# Designing an antibody Fv against a Streptomycetaceae HTH crp-type domain-containing protein

Target sequence: MMLYSSTALWSILPDLDLPPATMRVLARLQSVQQPGGLIVESQVDMAGALGLSQVTVSRSMRTLRERNLVIGPRGAKRLHPLIAGYASSEDYERAAIEAVRRDDIPDITVPLYVQPPPRVGHAPPLSAVS

Starting Fv, numbered sequentially along each chain: VH: EVQLVESGGGLVQPGGSLRLSCAASEFPLSRYFMSWVRQAPGKGLEWVSVITRRGKIYYADSVKGRFTISRDNSKNTLYLQMNSLRAEDTGVYYCARLGSPERNYWGQGTLVTVSS VL: DIQMTQSPSSLSASVGDRVTITCQASQDIFDFLNWYQQKPGKAPKLLIFDSSKLATGVPSRFSASGSGTDFTFTISSLQPEDIATYYCHQAATPIETFGQGTRLEIK

Co-folded model of the target and the binder:
Amino acid sequence: MMLYSSTALWSILPDLDLPPATMRVLARLQSVQQPGGLIVESQVDMAGALGLSQVTVSRSMRTLRERNLVIGPRGAKRLHPLIAGYASSEDYERAAIEAVRRDDIPDITVPLYVQPPPRVGHAPPLSAVS
Amino acid sequence: EVQLVESGGGLVQPGGSLRLSCAASEFPLSRYFMSWVRQAPGKGLEWVSVITRRGKIYYADSVKGRFTISRDNSKNTLYLQMNSLRAEDTGVYYCARLGSPERNYWGQGTLVTVSS
Amino acid sequence: DIQMTQSPSSLSASVGDRVTITCQASQDIFDFLNWYQQKPGKAPKLLIFDSSKLATGVPSRFSASGSGTDFTFTISSLQPEDIATYYCHQAATPIETFGQGTRLEIK
């Protein structure tokens, strides 16, 4: 399935300083997400697909949640709206505006903040927290 | 319950300065977008300024260069420093938390009168 | 800045009438459009958010619809307590603009 996303993740990825296994888990999440970043794959199935232990996947997911790259309750976890894929560029633009303006959607945590230029309409900047 | 209480309004001459305060209770100001909205007598609502939870600041063109929004997290208070005041700045100034529209909050407003 | 054009500027109607107010944005704001009620001497009160969603505790006679640039607010059966000024408000950008308002009176 083709999804639309911004270059925002790629712009901050070097600065996230993620462990290699966590990078692999993030890449898996990007590849299996439903529109809007929804993640339905279990950690058990993800571990099997990546050839990683369940402990390694669990630790990787904890890191991603601590950075707000994965958000939402356990039963409805998703990629952060700014790095998620969408069915259309319009869906992305709406989600990006909502993520910036809502008080209950946390900022992605980046040790060194780098604000990417707008690329897909009005993609909002990411914020650094360290 | 969440409360926003504005103060610091009053009568001031054109060219003068005034500092508005908005004391917040029941939530930490630093975690929310905080706005100033004003209303001239008998007129509509006019957005004035916002400070985001990360400290990014935006102003209405009508007040840029003259007004400064700020906050003091230790006092949980939002400020609007108004310099070079003009007659058209006359109105009621509201402090508001508008970042989640289903849970927005407004203060009671404080009156600013700019008159000779 | 996004300009919000609200119509009409004032309106007089009888109790029980259906009242319609419109709002037009100068550019696409998706569904990030809110409706406020303001009574004299009071702060604005949120009625509708995100174009069509009723705020908590707001009576069901209030409704709204629209997306993009054209938005409509409706009171299905006007009540005496609905005397107020009504504002649309866009929240698609950090610079949040209001319509000029519609003053509603009872005949």

Every structure and outcome here comes from computed predictions of the interface, not from measured affinities.

## Heavy tyrosine 32 to arginine

Q: Heavy Tyr32 rests against target Asp103. What does arginine do in its place?

A: It is predicted to improve binding and enters the working design. The Asp103 contact remains, heavy Phe33 and Gly99 add contacts there, and heavy Arg31 gains a salt bridge to target Asp107. Positive charge probably suits this acidic loop.

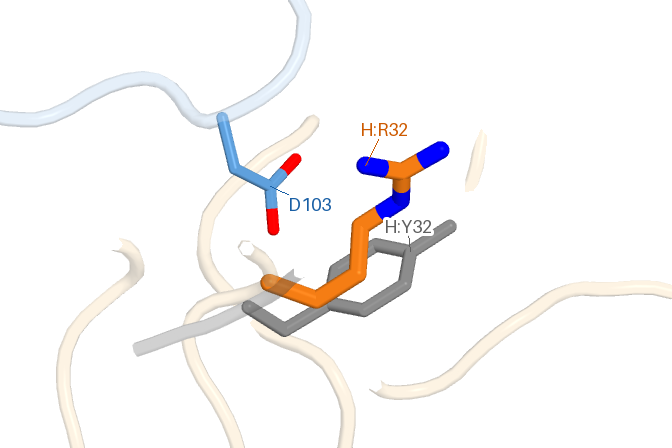
Heavy tyrosine 32 to arginine beside target Asp103, with the old side chain gray, the new orange and the target blue. The close-ups each come from a single predicted structure, whose polar contacts are dashed; the text goes by what most predictions agree on, which may be fewer bonds.

## Light alanine 91 to serine and alanine 92 to methionine

Q: Light Ala91 hydrogen-bonds through its backbone to target Arg101, while light Ala92 grazes target Ile97 and Arg101. How do serine and methionine compare?

A: Together they are predicted to improve binding, and both are kept. Ser91 retains the backbone bond and Met92 settles against Ile97. Added hydrophobic contact may explain the gain, though neither change is tested alone.

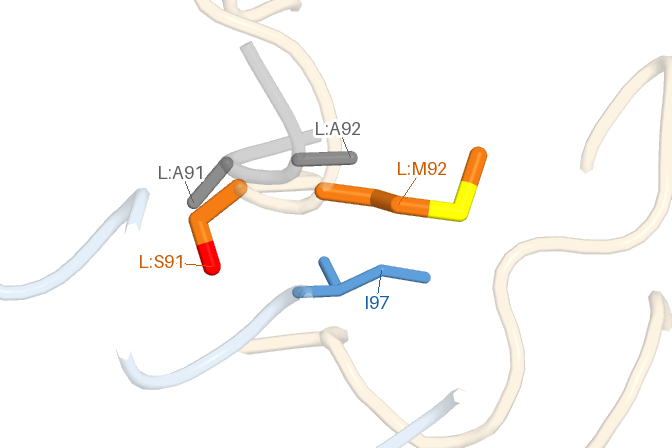
Light alanine 91 to serine and alanine 92 to methionine, with target Ile97.

## Heavy proline 101 to arginine, light phenylalanine 32 to tyrosine

Q: Heavy Pro101 touches target Arg102, and light Phe32 lies against target Arg94, Ile97 and Glu98. What if they become arginine and tyrosine?

A: The pair is predicted to impair binding severely and is dropped. The variant cannot be placed reliably on the target, so contacts offer no explanation.

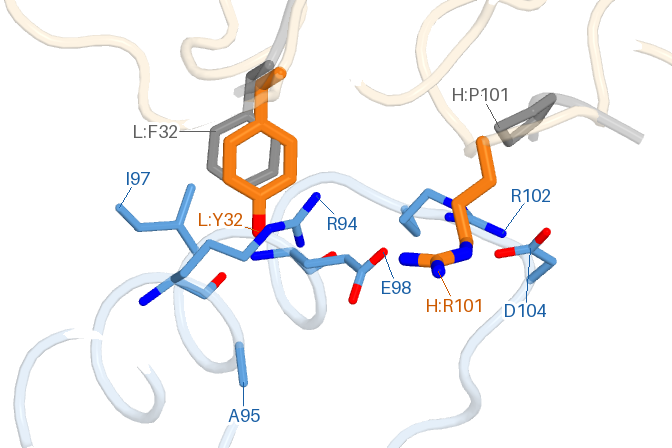
Heavy proline 101 to arginine and light phenylalanine 32 to tyrosine, overlaid on the earlier pose near target Arg94, Glu98 and Arg102.

## Heavy arginine 32 to aspartate and phenylalanine 33 to valine

Q: Heavy Arg32 contacts target Asp103, and heavy Phe33 spans target Arg101 to Asp103. How do aspartate and valine fare?

A: Predicted binding is greatly impaired, so the working design stands. Asp32 puts negative charge beside Asp103, while Val33 retains only a backbone hydrogen bond to it. Repulsion and lost packing may both contribute.

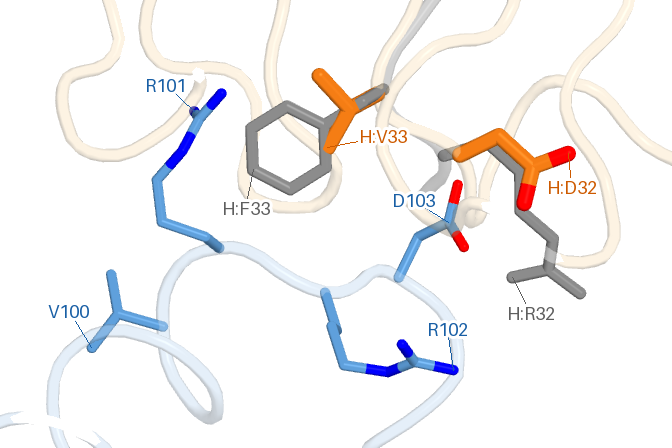
Heavy arginine 32 to aspartate and phenylalanine 33 to valine, with target Val100 to Asp103.

## Light phenylalanine 32 to tryptophan and glutamate 96 to aspartate

Q: Light Phe32 covers target Arg94, Ile97 and Glu98, and light Glu96 pairs with target Arg101. What follows from tryptophan and aspartate?

A: These changes are predicted to impair binding and are discarded. Both positions keep their partners, but heavy Phe33 loses packing against target Arg102 and Asp103, perhaps reflecting an altered fit.

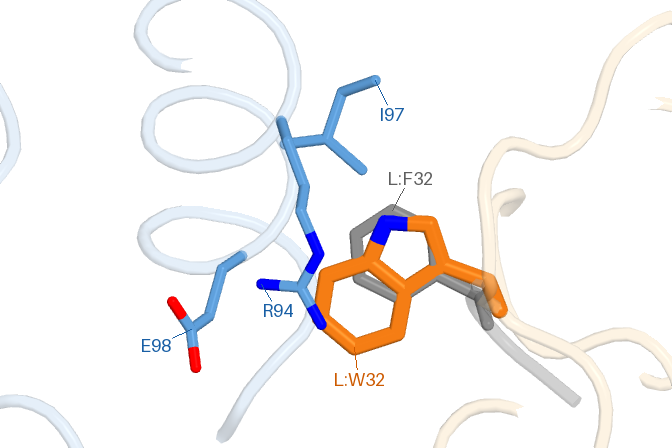
Light phenylalanine 32 to tryptophan, with target Arg94, Ile97 and Glu98.

## Heavy glycine 99 to leucine, light phenylalanine 32 to tyrosine

Q: Heavy Gly99 shares a backbone hydrogen bond with target Asp103, and light Phe32 sits on the target helix. What happens with leucine and tyrosine?

A: A large impairment of binding is predicted, and neither is kept. The pose shifts: both new residues contact target Arg101, Tyr32 hydrogen-bonds to target Glu98, and heavy Phe33 loses its bond to Asp103. Extra bulk may displace the Fv.

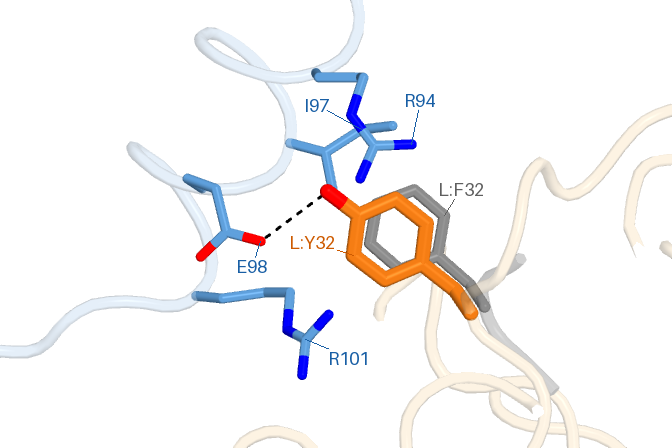
Light phenylalanine 32 to tyrosine near target Glu98 and Arg101, with the old binder overlaid on the new pose.

## Heavy arginine 53 to lysine, light proline 94 to aspartate

Q: Heavy Arg53 bonds to the target backbone at Ala99, Arg102 and Ile105, touches Asp103 and pairs with Asp107. Light Pro94 only brushes target Arg101. What do lysine and aspartate bring?

A: They are predicted to improve binding and join the working design. Lys53 keeps arginine's contacts and adds target Val100, while Asp94 forms a salt bridge with Arg101. Either could account for the gain.

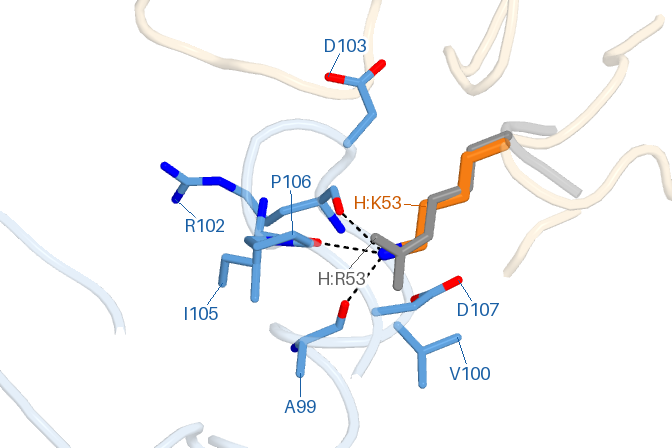
Heavy arginine 53 to lysine, with target Ala99, Val100, Arg102, Ile105 and Asp107.

## Heavy proline 101 to glutamine

Q: Heavy Pro101 leans on target Arg102. How does glutamine compare?

A: Glutamine is predicted to impair binding, so proline stays. The Arg102 contact survives, but heavy Lys53, Gly99 and Ser100 lose bonds to target Asp107, Asp103 and Asp104, respectively, although other bonds form. Proline's rigidity may help organize its loop.

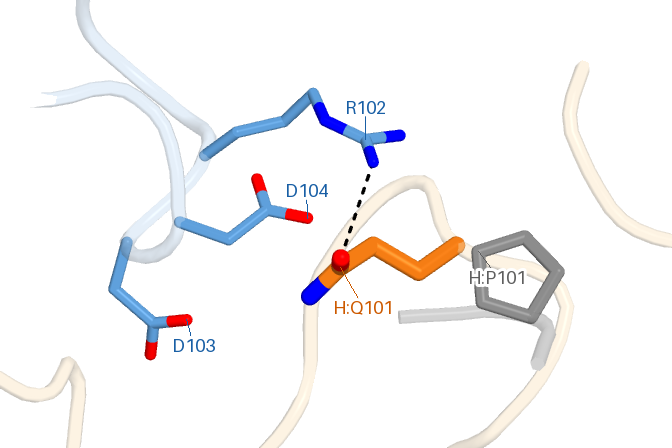
Heavy proline 101 to glutamine, with target Arg102, Asp103 and Asp104.

## Light threonine 93 to methionine

Q: Light Thr93 hydrogen-bonds through its backbone to target Arg101. What is methionine's effect?

A: Predicted binding is essentially unchanged, and threonine remains. The bond persists, presumably because it does not depend on the side chain.

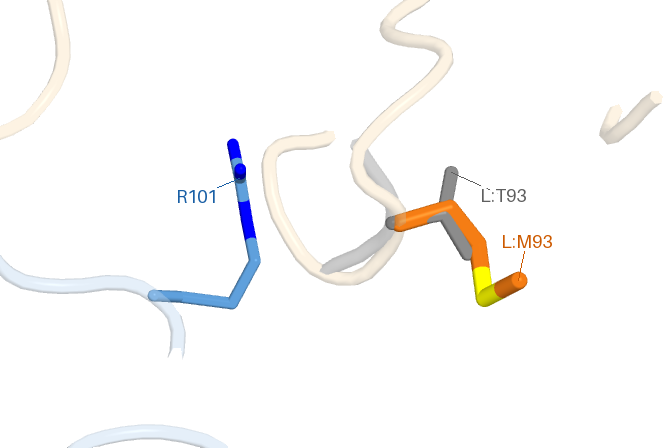
Light threonine 93 to methionine, with target Arg101.

## Heavy arginine 32 to asparagine

Q: Heavy Arg32 lies against target Asp103. What if asparagine replaces it?

A: This change is predicted to impair binding sharply and is dropped. Asn32 hardly reaches Asp103, and heavy Ser100 and Pro101 lose packing on the target loop. Arginine's length and charge probably both matter.

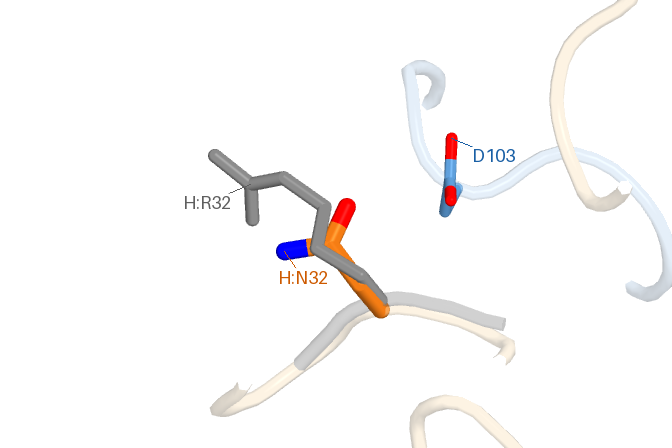
Heavy arginine 32 to asparagine, with target Asp103.

## Heavy arginine 32 to proline and proline 101 to leucine

Q: Heavy Arg32 and Pro101 touch target Asp103 and Arg102, respectively. How do proline and leucine perform?

A: Binding is predicted to be greatly impaired, and neither carries forward. Both contacts remain, but heavy Phe33, Lys53 and Ser100 each lose an interaction with a target aspartate. Lost charge or altered loop shapes could be responsible.

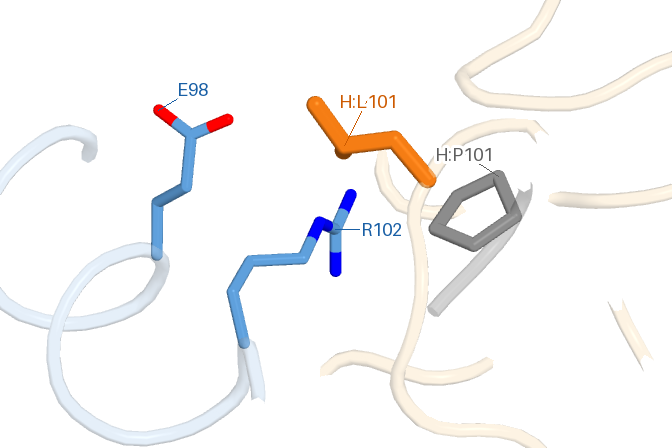
Heavy proline 101 to leucine near target Glu98 and Arg102, with the old binder overlaid on the new pose.

## Heavy arginine 54 to lysine

Q: Heavy Arg54 forms a salt bridge with target Asp107. What does lysine do here?

A: Despite conserving charge, it is predicted to impair binding severely, so arginine stays. Lys54 makes no lasting target contact. The bridge probably needs arginine's longer reach and forked tip.

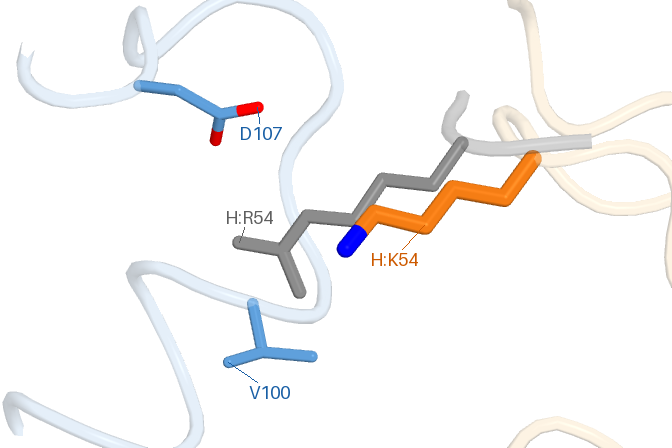
Heavy arginine 54 to lysine, with target Val100 and Asp107.

## Light phenylalanine 30 to tryptophan and glutamate 96 to tryptophan

Q: Light Phe30 rests on target Glu93, Arg94 and Ile97, and light Glu96 pairs with target Arg101. What if both become tryptophan?

A: The variant is predicted to impair binding and is set aside. Trp30 trades Ile97 for target Glu90, and Trp96 merely skims Arg101. Losing either the hydrophobic contact or the salt bridge could explain this.

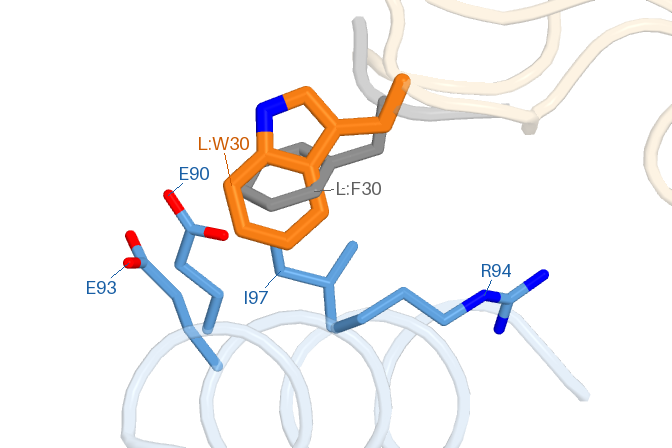
Light phenylalanine 30 to tryptophan, with target Glu90, Glu93, Arg94 and Ile97.

## Light phenylalanine 30 to tyrosine

Q: Light Phe30 meets target Glu93, Arg94 and Ile97. How does tyrosine fare?

A: Predicted binding holds about level, and phenylalanine is retained. Tyr30 adds a hydrogen bond to Glu93 but loses the Arg94 contact, effects that may cancel.

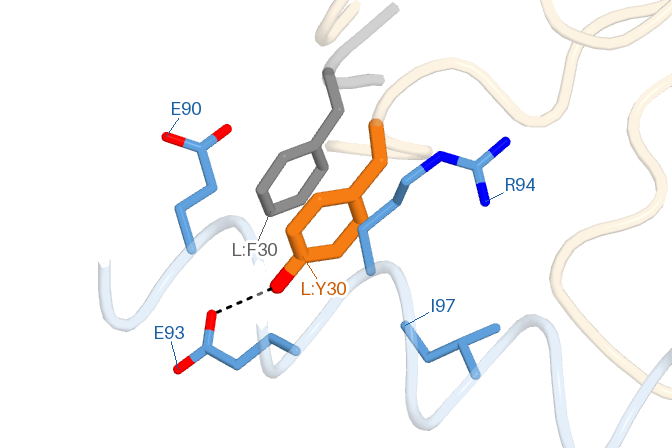
Light phenylalanine 30 to tyrosine, with target Glu93, Arg94 and Ile97.

## Heavy lysine 53 to arginine, light aspartate 31 to asparagine

Q: Heavy Lys53 contacts target Val100 and the adjoining loop, while light Asp31 pairs with target Arg94. What results from arginine and asparagine?

A: Impaired binding is predicted, leaving the working design unchanged. Arg53 gives up Val100. Asn31 still touches Arg94, but the salt bridges from light positions 31 and 50 disappear. Either change may contribute.

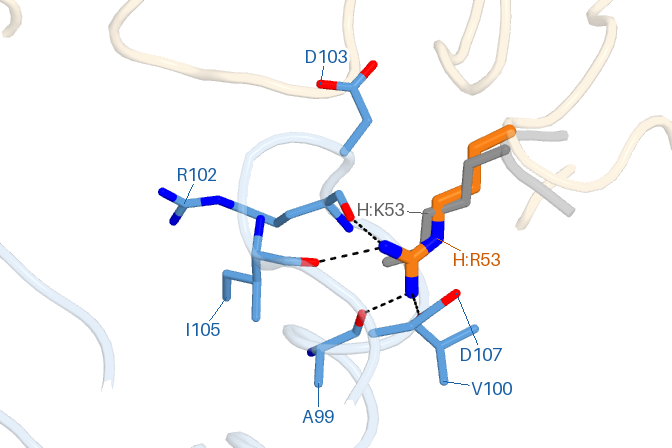
Heavy lysine 53 to arginine, with target Val100, Asp103 and Asp107.

## Heavy threonine 52 to tyrosine, light phenylalanine 30 to tyrosine

Q: Heavy Thr52 has no consistent target partner, and light Phe30 lies on the target helix. What happens with tyrosine at both?

A: The pair is predicted to impair binding greatly and is dropped. No reliable pose emerges. Because light Tyr30 alone is neutral, heavy Tyr52 is the likelier cause, possibly through crowding.

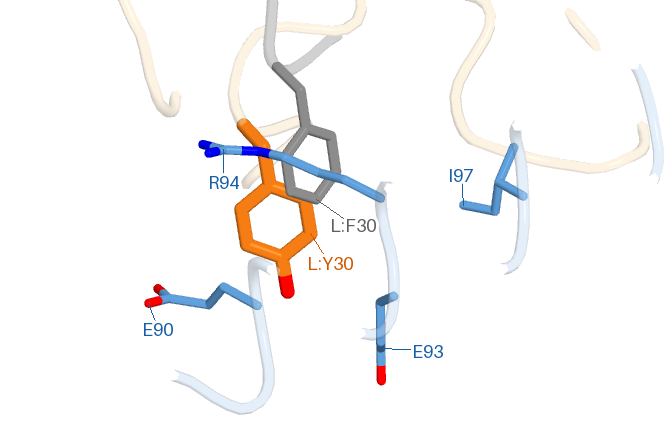
Light phenylalanine 30 to tyrosine, with target Glu90, Glu93, Arg94 and Ile97.

## The final design

The best design carries heavy Arg32 and Lys53 with light Ser91, Met92 and Asp94. Together they are predicted to improve binding greatly over the start.

Final sequence: VH: EVQLVESGGGLVQPGGSLRLSCAASEFPLSRRFMSWVRQAPGKGLEWVSVITKRGKIYYADSVKGRFTISRDNSKNTLYLQMNSLRAEDTGVYYCARLGSPERNYWGQGTLVTVSS VL: DIQMTQSPSSLSASVGDRVTITCQASQDIFDFLNWYQQKPGKAPKLLIFDSSKLATGVPSRFSASGSGTDFTFTISSLQPEDIATYYCHQSMTDIETFGQGTRLEIK

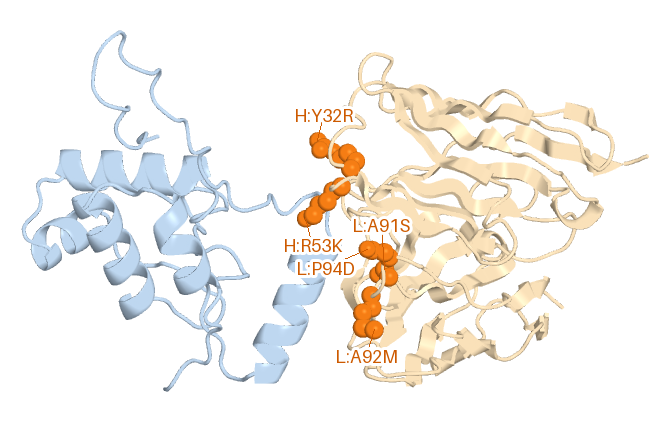
The final complex, with the target pale blue, the binder pale orange and changed side chains as orange spheres.

## What this target wants from a binder

At the target's acidic loop, the predictions favor long, positive side chains: heavy Arg32 and Arg97 by target Asp103, and heavy Arg31, Lys53 and Arg54 by target Asp107. Heavy Phe33 supplies aromatic packing, while compact heavy Gly99, Ser100 and Pro101 fit against target Arg102 to Asp104.

Along the target helix, they favor hydrophobic light Phe30, Phe32 and Met92 around target Ile97. Acidic residues flank that patch, with light Asp31 and Asp50 meeting target Arg94, and light Asp94 and Glu96 meeting target Arg101.

The predictions argue against shortening heavy Arg32, replacing heavy Pro101, or treating lysine as equivalent to heavy Arg54. With less certainty, since the changes come in pairs, they also disfavor shrinking heavy Phe33, removing the light chain's acidic contacts, and adding bulk at heavy 52, heavy 99 or light 32.